# Side-chain swaps in a minibinder against a BLUF domain-containing protein

Target, a BLUF domain-containing protein from Phenylobacterium zucineum: MAPARRTDERPAPALQRLIYASAATPETAADMAGVLDDILQAGRACNAALGVTGALLVCDGWFLQLLEGPKESVRQVYGAVSSDRRHTDLRLIENRPAAVRQFGDWSLCCGVFRPDDEAFAGEPAMRDGFRPETLTPASSLGLLSILRDLQHGAGAGGLDSARPAA

Starting binder, 67 residues: MSTVEILRLKKRGKRVYLVLVTDEEGEITMYKFYLEGSEEEGKKKILEFADKNFTEENKEKLKKLLQ

Here is the predicted structure of the unmutated complex.
Amino acid sequence: MAPARRTDERPAPALQRLIYASAATPETAADMAGVLDDILQAGRACNAALGVTGALLVCDGWFLQLLEGPKESVRQVYGAVSSDRRHTDLRLIENRPAAVRQFGDWSLCCGVFRPDDEAFAGEPAMRDGFRPETLTPASSLGLLSILRDLQHGAGAGGLDSARPAA
Amino acid sequence: MSTVEILRLKKRGKRVYLVLVTDEEGEITMYKFYLEGSEEEGKKKILEFADKNFTEENKEKLKKLLQ
Repeated sequence: MAPARRTDERPAPALQRLIYASAATPETAADMAGVLDDILQAGRACNAALGVTGALLVCDGWFLQLLEGPKESVRQVYGAVSSDRRHTDLRLIENRPAAVRQFGDWSLCCGVFRPDDEAFAGEPAMRDGFRPETLTPASSLGLLSILRDLQHGAGAGGLDSARPAA
Repeated sequence: MSTVEILRLKKRGKRVYLVLVTDEEGEITMYKFYLEGSEEEGKKKILEFADKNFTEENKEKLKKLLQ
């Protein structure tokens, strides 16, 4: 049986980072918990298989997502995301080469926030609800980093929704 | 030409300022500051860090954002 891959000749993979926002459809918003369970189960498996890492922030009916990995893998995952009927109004914020993974420990780090969550109290993008049109690549990464901080407590692994620690 | 942005957030009741520097190639560096005490004392600590660690251009951009 021929080996599927040769590890001794593998160059360091070039990384692509993709950040986008999208609106949950009304049906998705009506059952966000159920839809997220499905997204996380399938998304984590797909990402792991393709060497993709990332994060998903959910707030006020919007998704903000980051994908990191080999360029072809990121393209494949984004293709599936683009055709997913559970959201609309897809807005690409960043698609470029990246030097390092920001979420390398997670196939998909996820957090769900209320619009009035204290974490965002001083942030203009969150003042009157989540407004993705005001986001830059830097501010998107900054908001997503909150998920990483919340997950670094006990049990970090990207499986739980972000919540204030007890 | 690089850009500098700030996010003013909270984590577990503590104020956190994220200073985000995007270089000319689009690479983002994030500096995290936990602010204790007054807003003005926190800004002073951020600027002291920037005096030692930022280019003059980025330090000036940061000063304008913190005013």

Three binder strands lay against a mostly helical site. Its center was the target helix running from Pro137 through Gly142 and Ile146 to beyond Asp149, with Thr136 just before it. The target's Glu118 to Glu123 stretch formed one flank, and Arg96 and Ala99 another. All structures and outcomes here were computed, and none was measured at the bench.

## Candidate 1

The first swap put valine in place of the binder's Glu25, a loop residue with a backbone hydrogen bond to the target's Arg96. If this swap were made, binding would probably be about the same, so the starting sequence remained the working design. Val25 kept the bond, which suggested that the main chain mattered more here than the side chain.

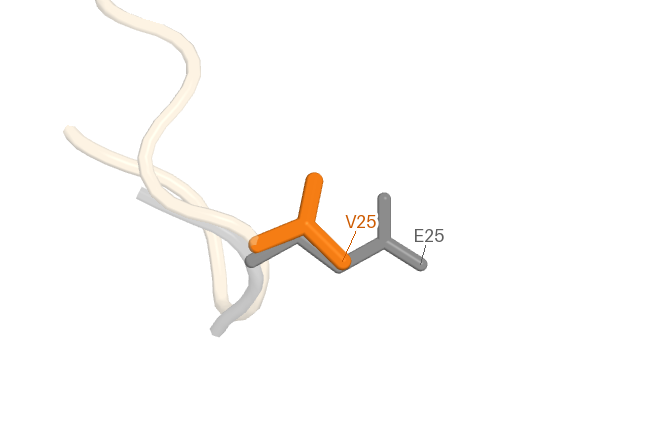
Valine in place of Glu25, with the old side chain gray and the new one orange; target residues, blue in close-ups, were too distant to draw. Dashes in these pictures mark polar contacts in a single prediction; only those that persist from model to model count as bonds in the text.

## Candidate 2

Arginine went in place of the binder's Glu27, on the third strand, which hydrogen-bonded to the backbone of the target's Ala99. With arginine introduced, the predicted complex was about as tight, and the swap was dropped. Arg27 found no lasting partner, but the binder's Leu9 and Leu18 reached the target's Leu143 and Ile146, respectively, perhaps offsetting the loss.

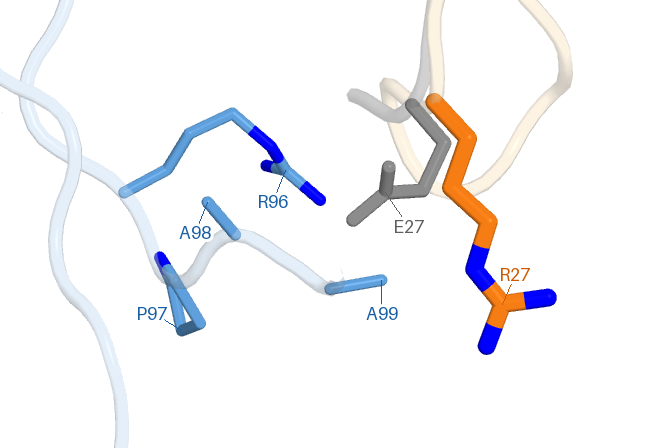
Arginine in place of Glu27, near the target's Arg96, Pro97, Ala98 and Ala99.

## Candidate 3

This candidate carried arginine in place of Lys10, on the binder's first strand. The lysine rested against the target's Glu118 and shared a backbone hydrogen bond with Ala119. It seemed that arginine left predicted affinity higher, and this became the working design. Both contacts persisted, while the binder's Leu9 lost touch with the target's Phe120. Arginine's broader charged group may have suited the acidic Glu118, although no new contact accounted for the gain.

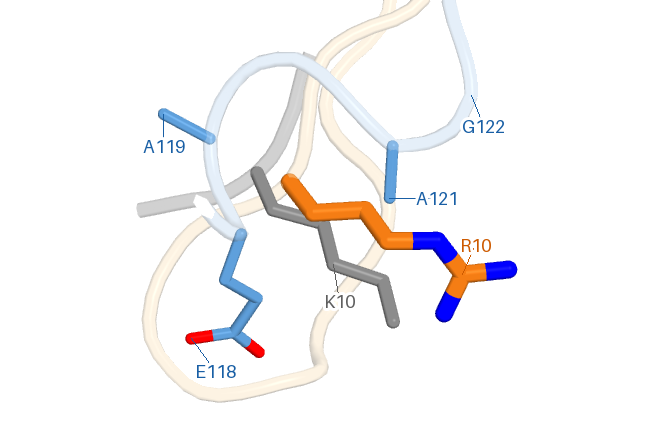
Arginine in place of Lys10, beside the target's Glu118, Ala119, Ala121 and Gly122.

## Candidate 4

The binder received glutamate in place of Leu7, tyrosine in place of Lys11 and phenylalanine in place of Leu20. On the target, Leu7 had lain against Glu123, Ser139, Gly142 and Leu143, Lys11 had grazed Asp149 and Leu159, and Leu20 had met Ala138. The predicted effect on binding: a large impairment, so none was kept. The binder could no longer be placed reliably. A charge beside Glu123 and Leu143 was one plausible cause, but the swaps could not be judged separately.

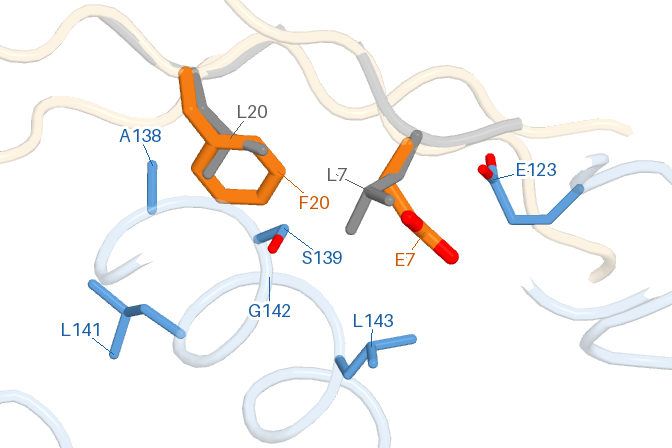
Glutamate in place of Leu7 and phenylalanine in place of Leu20, overlaid on the earlier pose near the target's Glu123, Ala138, Gly142 and Leu143.

## Candidate 5

Tyrosine went in place of the binder's Arg10, which touched the target's Glu118 and bonded to Ala119 through the backbone. If this swap were adopted, binding would probably be compromised, so arginine stayed. Tyr10 preserved those contacts and also reached the target's Ala121 and Gly122. The wider footprint apparently did not make up for removing a positive charge near Glu118.

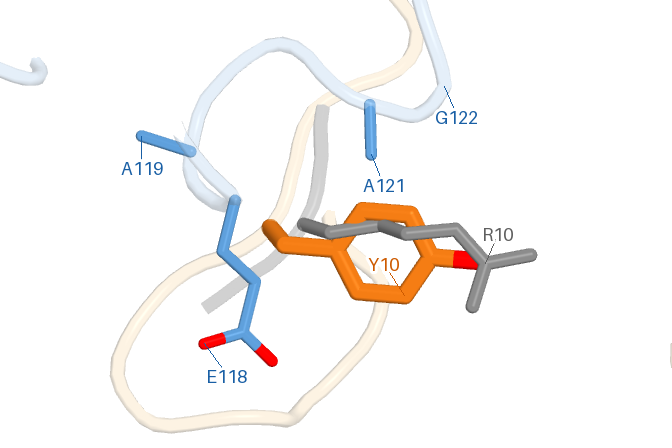
Tyrosine in place of Arg10, beside the target's Glu118, Ala119, Ala121 and Gly122.

## Candidate 6

Next came phenylalanine in place of the same Arg10, beside the target's Glu118 and Ala119. With it introduced, the modelled complex was weaker, and it was set aside. Phe10 held the existing contacts and added the target's Ala121. Both rings also restored contact between the binder's Leu9 and the target's Phe120, yet both fared worse, again pointing to charge over added packing.

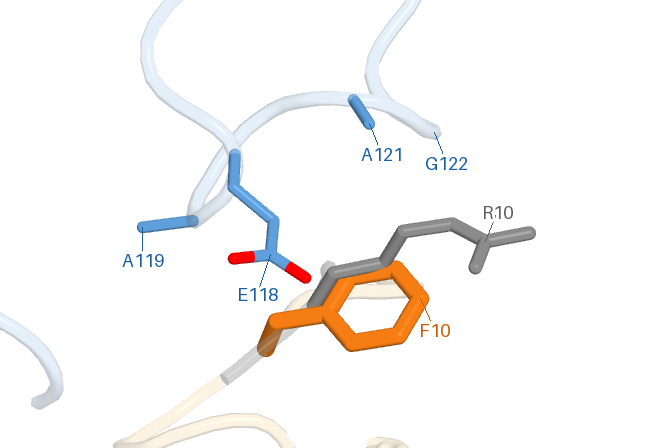
Phenylalanine in place of Arg10, beside the target's Glu118, Ala119, Ala121 and Gly122.

## Candidate 7

Lysine went in place of the binder's Arg8, a first-strand residue tied to the target's Glu123 by backbone hydrogen bonds. It appeared that lysine left predicted affinity far lower, and Arg8 was retained. Lys8 lost those bonds and only brushed the target's Gly122 and Glu123, while the binder's Gly26 and Glu27 picked up the target's Arg17 and Ala98. The binder may have shifted, though the contacts did not explain why so conservative a swap disturbed backbone bonding.

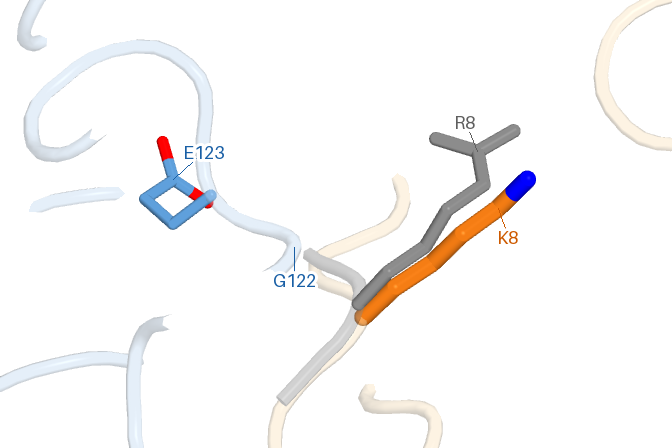
Lysine in place of Arg8, next to the target's Gly122 and Glu123.

## Candidate 8

This candidate had lysine in place of the binder's Glu5, which sat early in the first strand, resting on and hydrogen-bonding to the target's Thr136. The expected effect on binding: severe impairment, and the swap was discarded. No dependable binding arrangement emerged. Thr136 lies at the amino-terminal end of a helix, where negative charge is generally favored, so reversing the charge may have been costly.

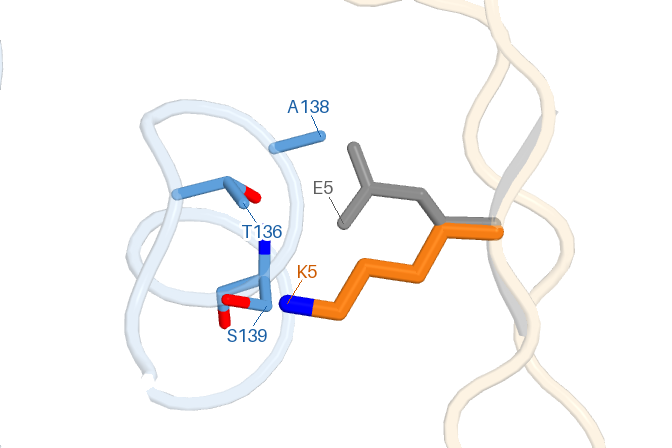
Lysine in place of Glu5, overlaid on the earlier pose near the target's Thr136, Ala138 and Ser139.

## Candidate 9

Glutamine was then tried in place of Glu5, the binder's partner for the target's Thr136. If this swap were made, binding would probably be badly compromised, so the working design stood. The binder's position again became uncertain. Glutamine has nearly the shape of glutamate and can also hydrogen-bond, which implicated the negative charge itself.

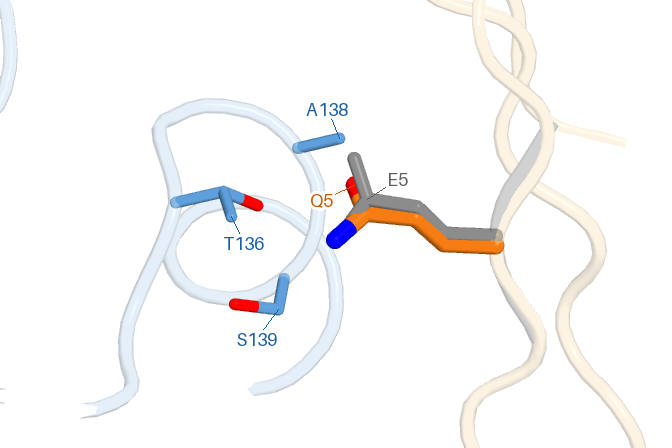
Glutamine in place of Glu5, overlaid on the earlier pose near the target's Thr136, Ala138 and Ser139.

## Candidate 10

Leucine went in place of the binder's Lys11, at the end of the first strand, where it had only skimmed the target's Asp149 and Leu159. With leucine introduced, the predicted complex was tighter, and this became the working design. Leu11 settled against the target's Ile146 and Asp149, while the binder's Arg8 reached the target's Gly122 and its Arg12 reached Gly153. A shorter side chain may have seated better on the helix than the long, mobile lysine.

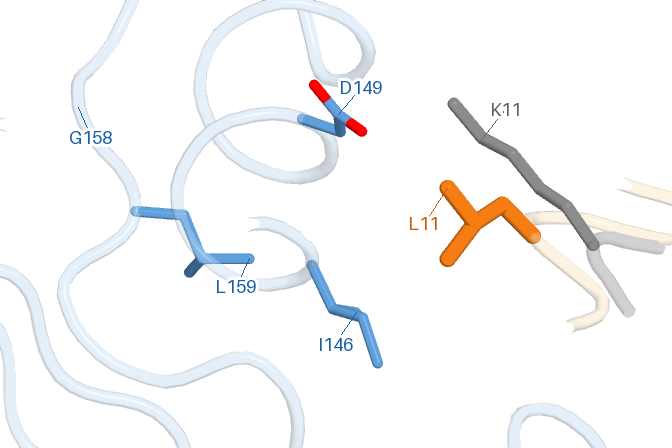
Leucine in place of Lys11, near the target's Ile146, Asp149, Gly158 and Leu159.

## Candidate 11

Tyrosine went in place of the binder's Leu7, which nestled against the target's Ser139, Gly142 and Leu143. It seemed that tyrosine left predicted affinity much lower, and leucine stayed. The complex could not be modelled with any certainty. Having no side chain, Gly142 lets a partner approach the helix closely, and a bulky ring probably did not fit that shallow hollow.

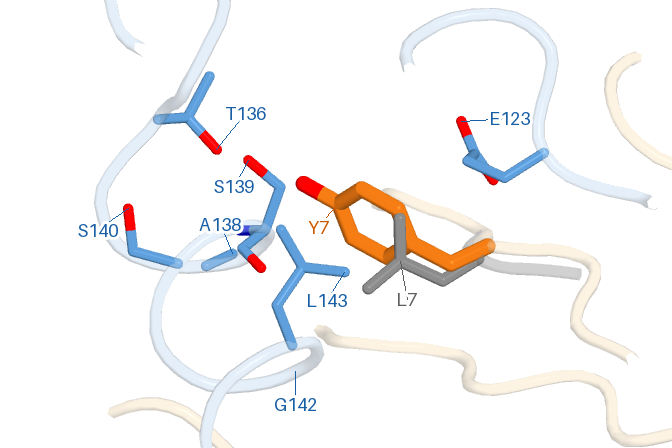
Tyrosine in place of Leu7, overlaid on the earlier pose near the target's Glu123, Ser139, Gly142 and Leu143.

## Candidate 12

This swap put aspartate in place of the binder's Glu5, still hydrogen-bonded to the target's Thr136. The computed effect on binding: probable impairment, so glutamate was kept. Asp5 lost Thr136 and touched the target's Ala138 instead, and the binder's Arg8 slipped off the target's Gly122. The setback was milder than with lysine or glutamine, suggesting that the charge helped but needed glutamate's reach.

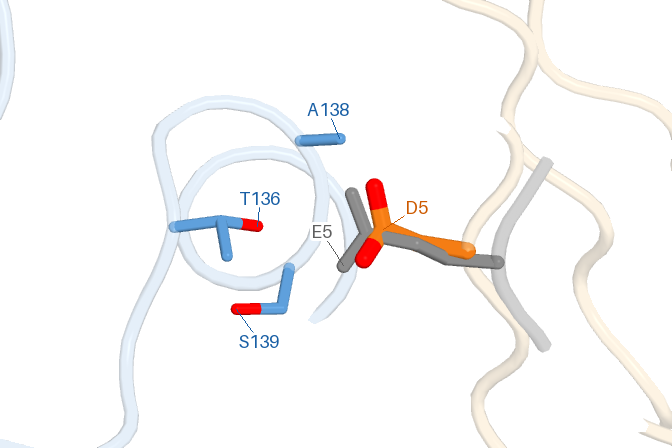
Aspartate in place of Glu5, near the target's Thr136, Ala138 and Ser139.

## Candidate 13

Methionine went in place of the binder's Leu9, which leaned on the target's Ile146 from the first strand. If this swap were made, binding would probably be little changed, and it was not carried forward. Met9 spread across the target's Phe120, Glu123, Leu143 and Ile146. However, the binder's Arg8 lost a backbone hydrogen bond to Glu123, its Leu11 left Ile146, and its Lys32 approached the target's like-charged Arg148. These changes may have cancelled out.

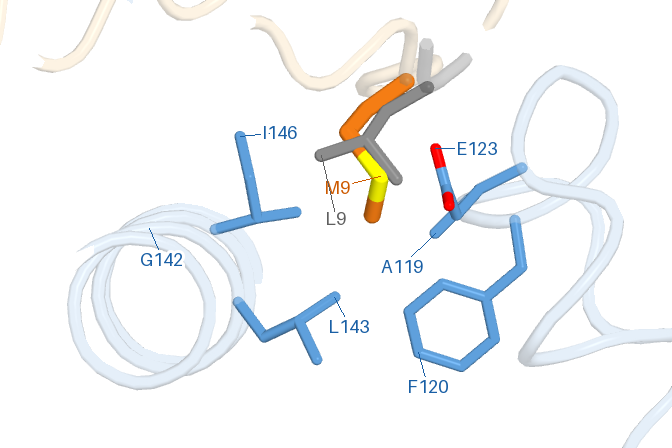
Methionine in place of Leu9, among the target's Phe120, Glu123, Leu143 and Ile146.

## Candidate 14

The binder took tryptophan in place of Glu5, lysine in place of Leu7 and glutamine in place of Glu27. On the target, Glu5 had held Thr136, Leu7 had covered Ser139, Gly142 and Leu143, and Glu27 had bonded to Ala99 and formed a salt bridge with Arg96. With these introduced, the predicted complex was far weaker, and all were dropped. No trustworthy placement was found. Positions 5 and 7 had both been sensitive on their own, making them the likelier causes.

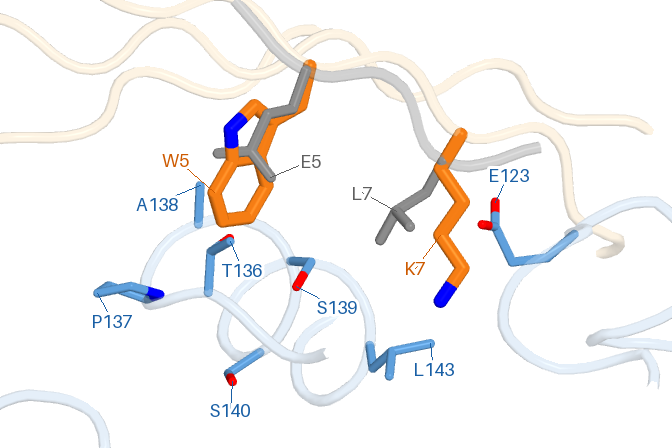
Lysine in place of Leu7 and tryptophan in place of Glu5, overlaid on the earlier pose near the target's Glu123, Thr136, Ser139 and Leu143.

## Candidate 15

This candidate combined arginine in place of Lys14, threonine in place of Leu18 and asparagine in place of Gly37. The binder's Leu18, on the second strand, touched the target's Gly142, while Lys14 on that strand and Gly37 in a loop had no lasting target partner. It appeared that the set left predicted affinity higher, and it became the working design.

Arg14 and Asn37 remained clear of the target, and Thr18 only grazed Gly142. The binder's Leu9, Arg10 and Leu20 gained the target's Glu123, Ala119 and Gly142, respectively, while Arg8 lost Gly122. A smaller, strand-favoring threonine may have let its neighbors settle, but no single swap could be credited.

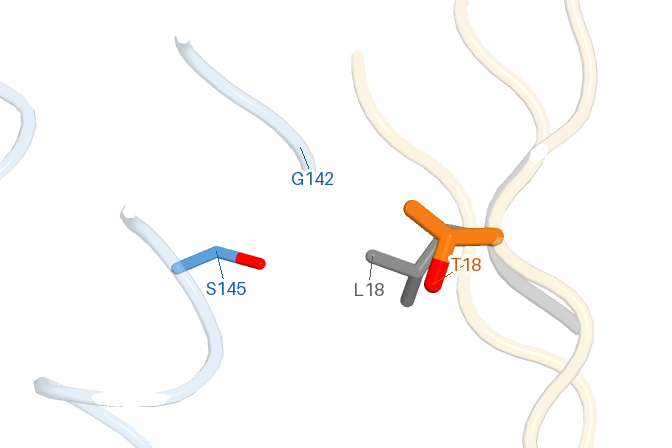
Threonine in place of Leu18, near the target's Gly142 and Ser145.

## Candidate 16

Glutamate went in place of the binder's Leu11, which now rested on the target's Asp149 and Leu150. The predicted effect on binding: probably a wash, so leucine stayed. Glu11 lost Leu150 but still touched Asp149, despite their matching charges. This tolerance suggested that leucine's earlier gain owed more to replacing lysine than to hydrophobicity.

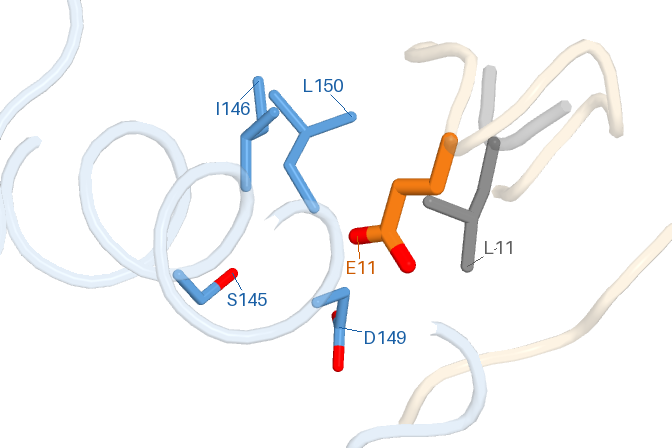
Glutamate in place of Leu11, near the target's Ser145, Ile146, Asp149 and Leu150.

## The final design

The best design overall was candidate 15: MSTVEILRLRLRGRRVYTVLVTDEEGEITMYKFYLENSEEEGKKKILEFADKNFTEENKEKLKKLLQ

It carried Arg10, Leu11, Arg14, Thr18 and Asn37. Its interface was modelled with confidence, and it was predicted to bind far better than the starting binder.

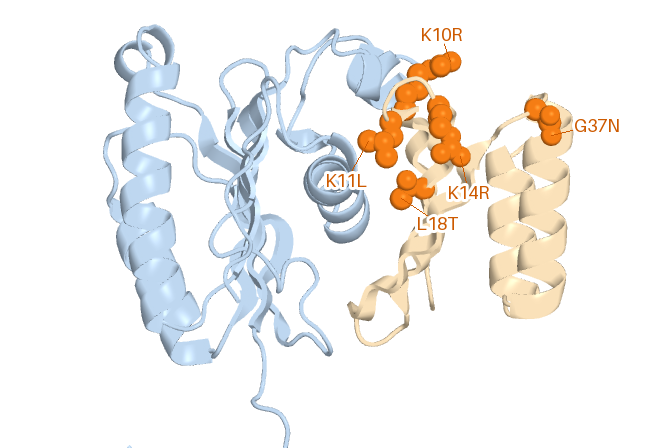
The final complex, with the target pale blue, the binder pale orange and side chains that differ from the start as orange spheres.

## What this target wants from a binder

The predictions placed the most sensitive positions on the binder's first strand. They favored glutamate at 5 for its charge and reach toward the target's Thr136, and compact, nonpolar leucine at 7 against Gly142 and Leu143. They favored arginine at 8, with backbone bonds to the target's Glu123, and at 10, which finally formed a salt bridge with Glu118. Position 9 accepted leucine or methionine against the target's Ile146, and position 11 did better with leucine than lysine, while tolerating glutamate.

The binder's Leu20, Ile28 and Met30 gave nonpolar cover to the target helix, and its Lys32 paired with the target's Asp149, though none was tested alone. Binder positions 25 and 27 each tolerated a very different side chain.

The predictions argued against neutralizing, reversing or shortening the acid at 5, placing a bulky ring at 7, using lysine at 8, or trading the charge at 10 for an aromatic ring, even when that added contacts.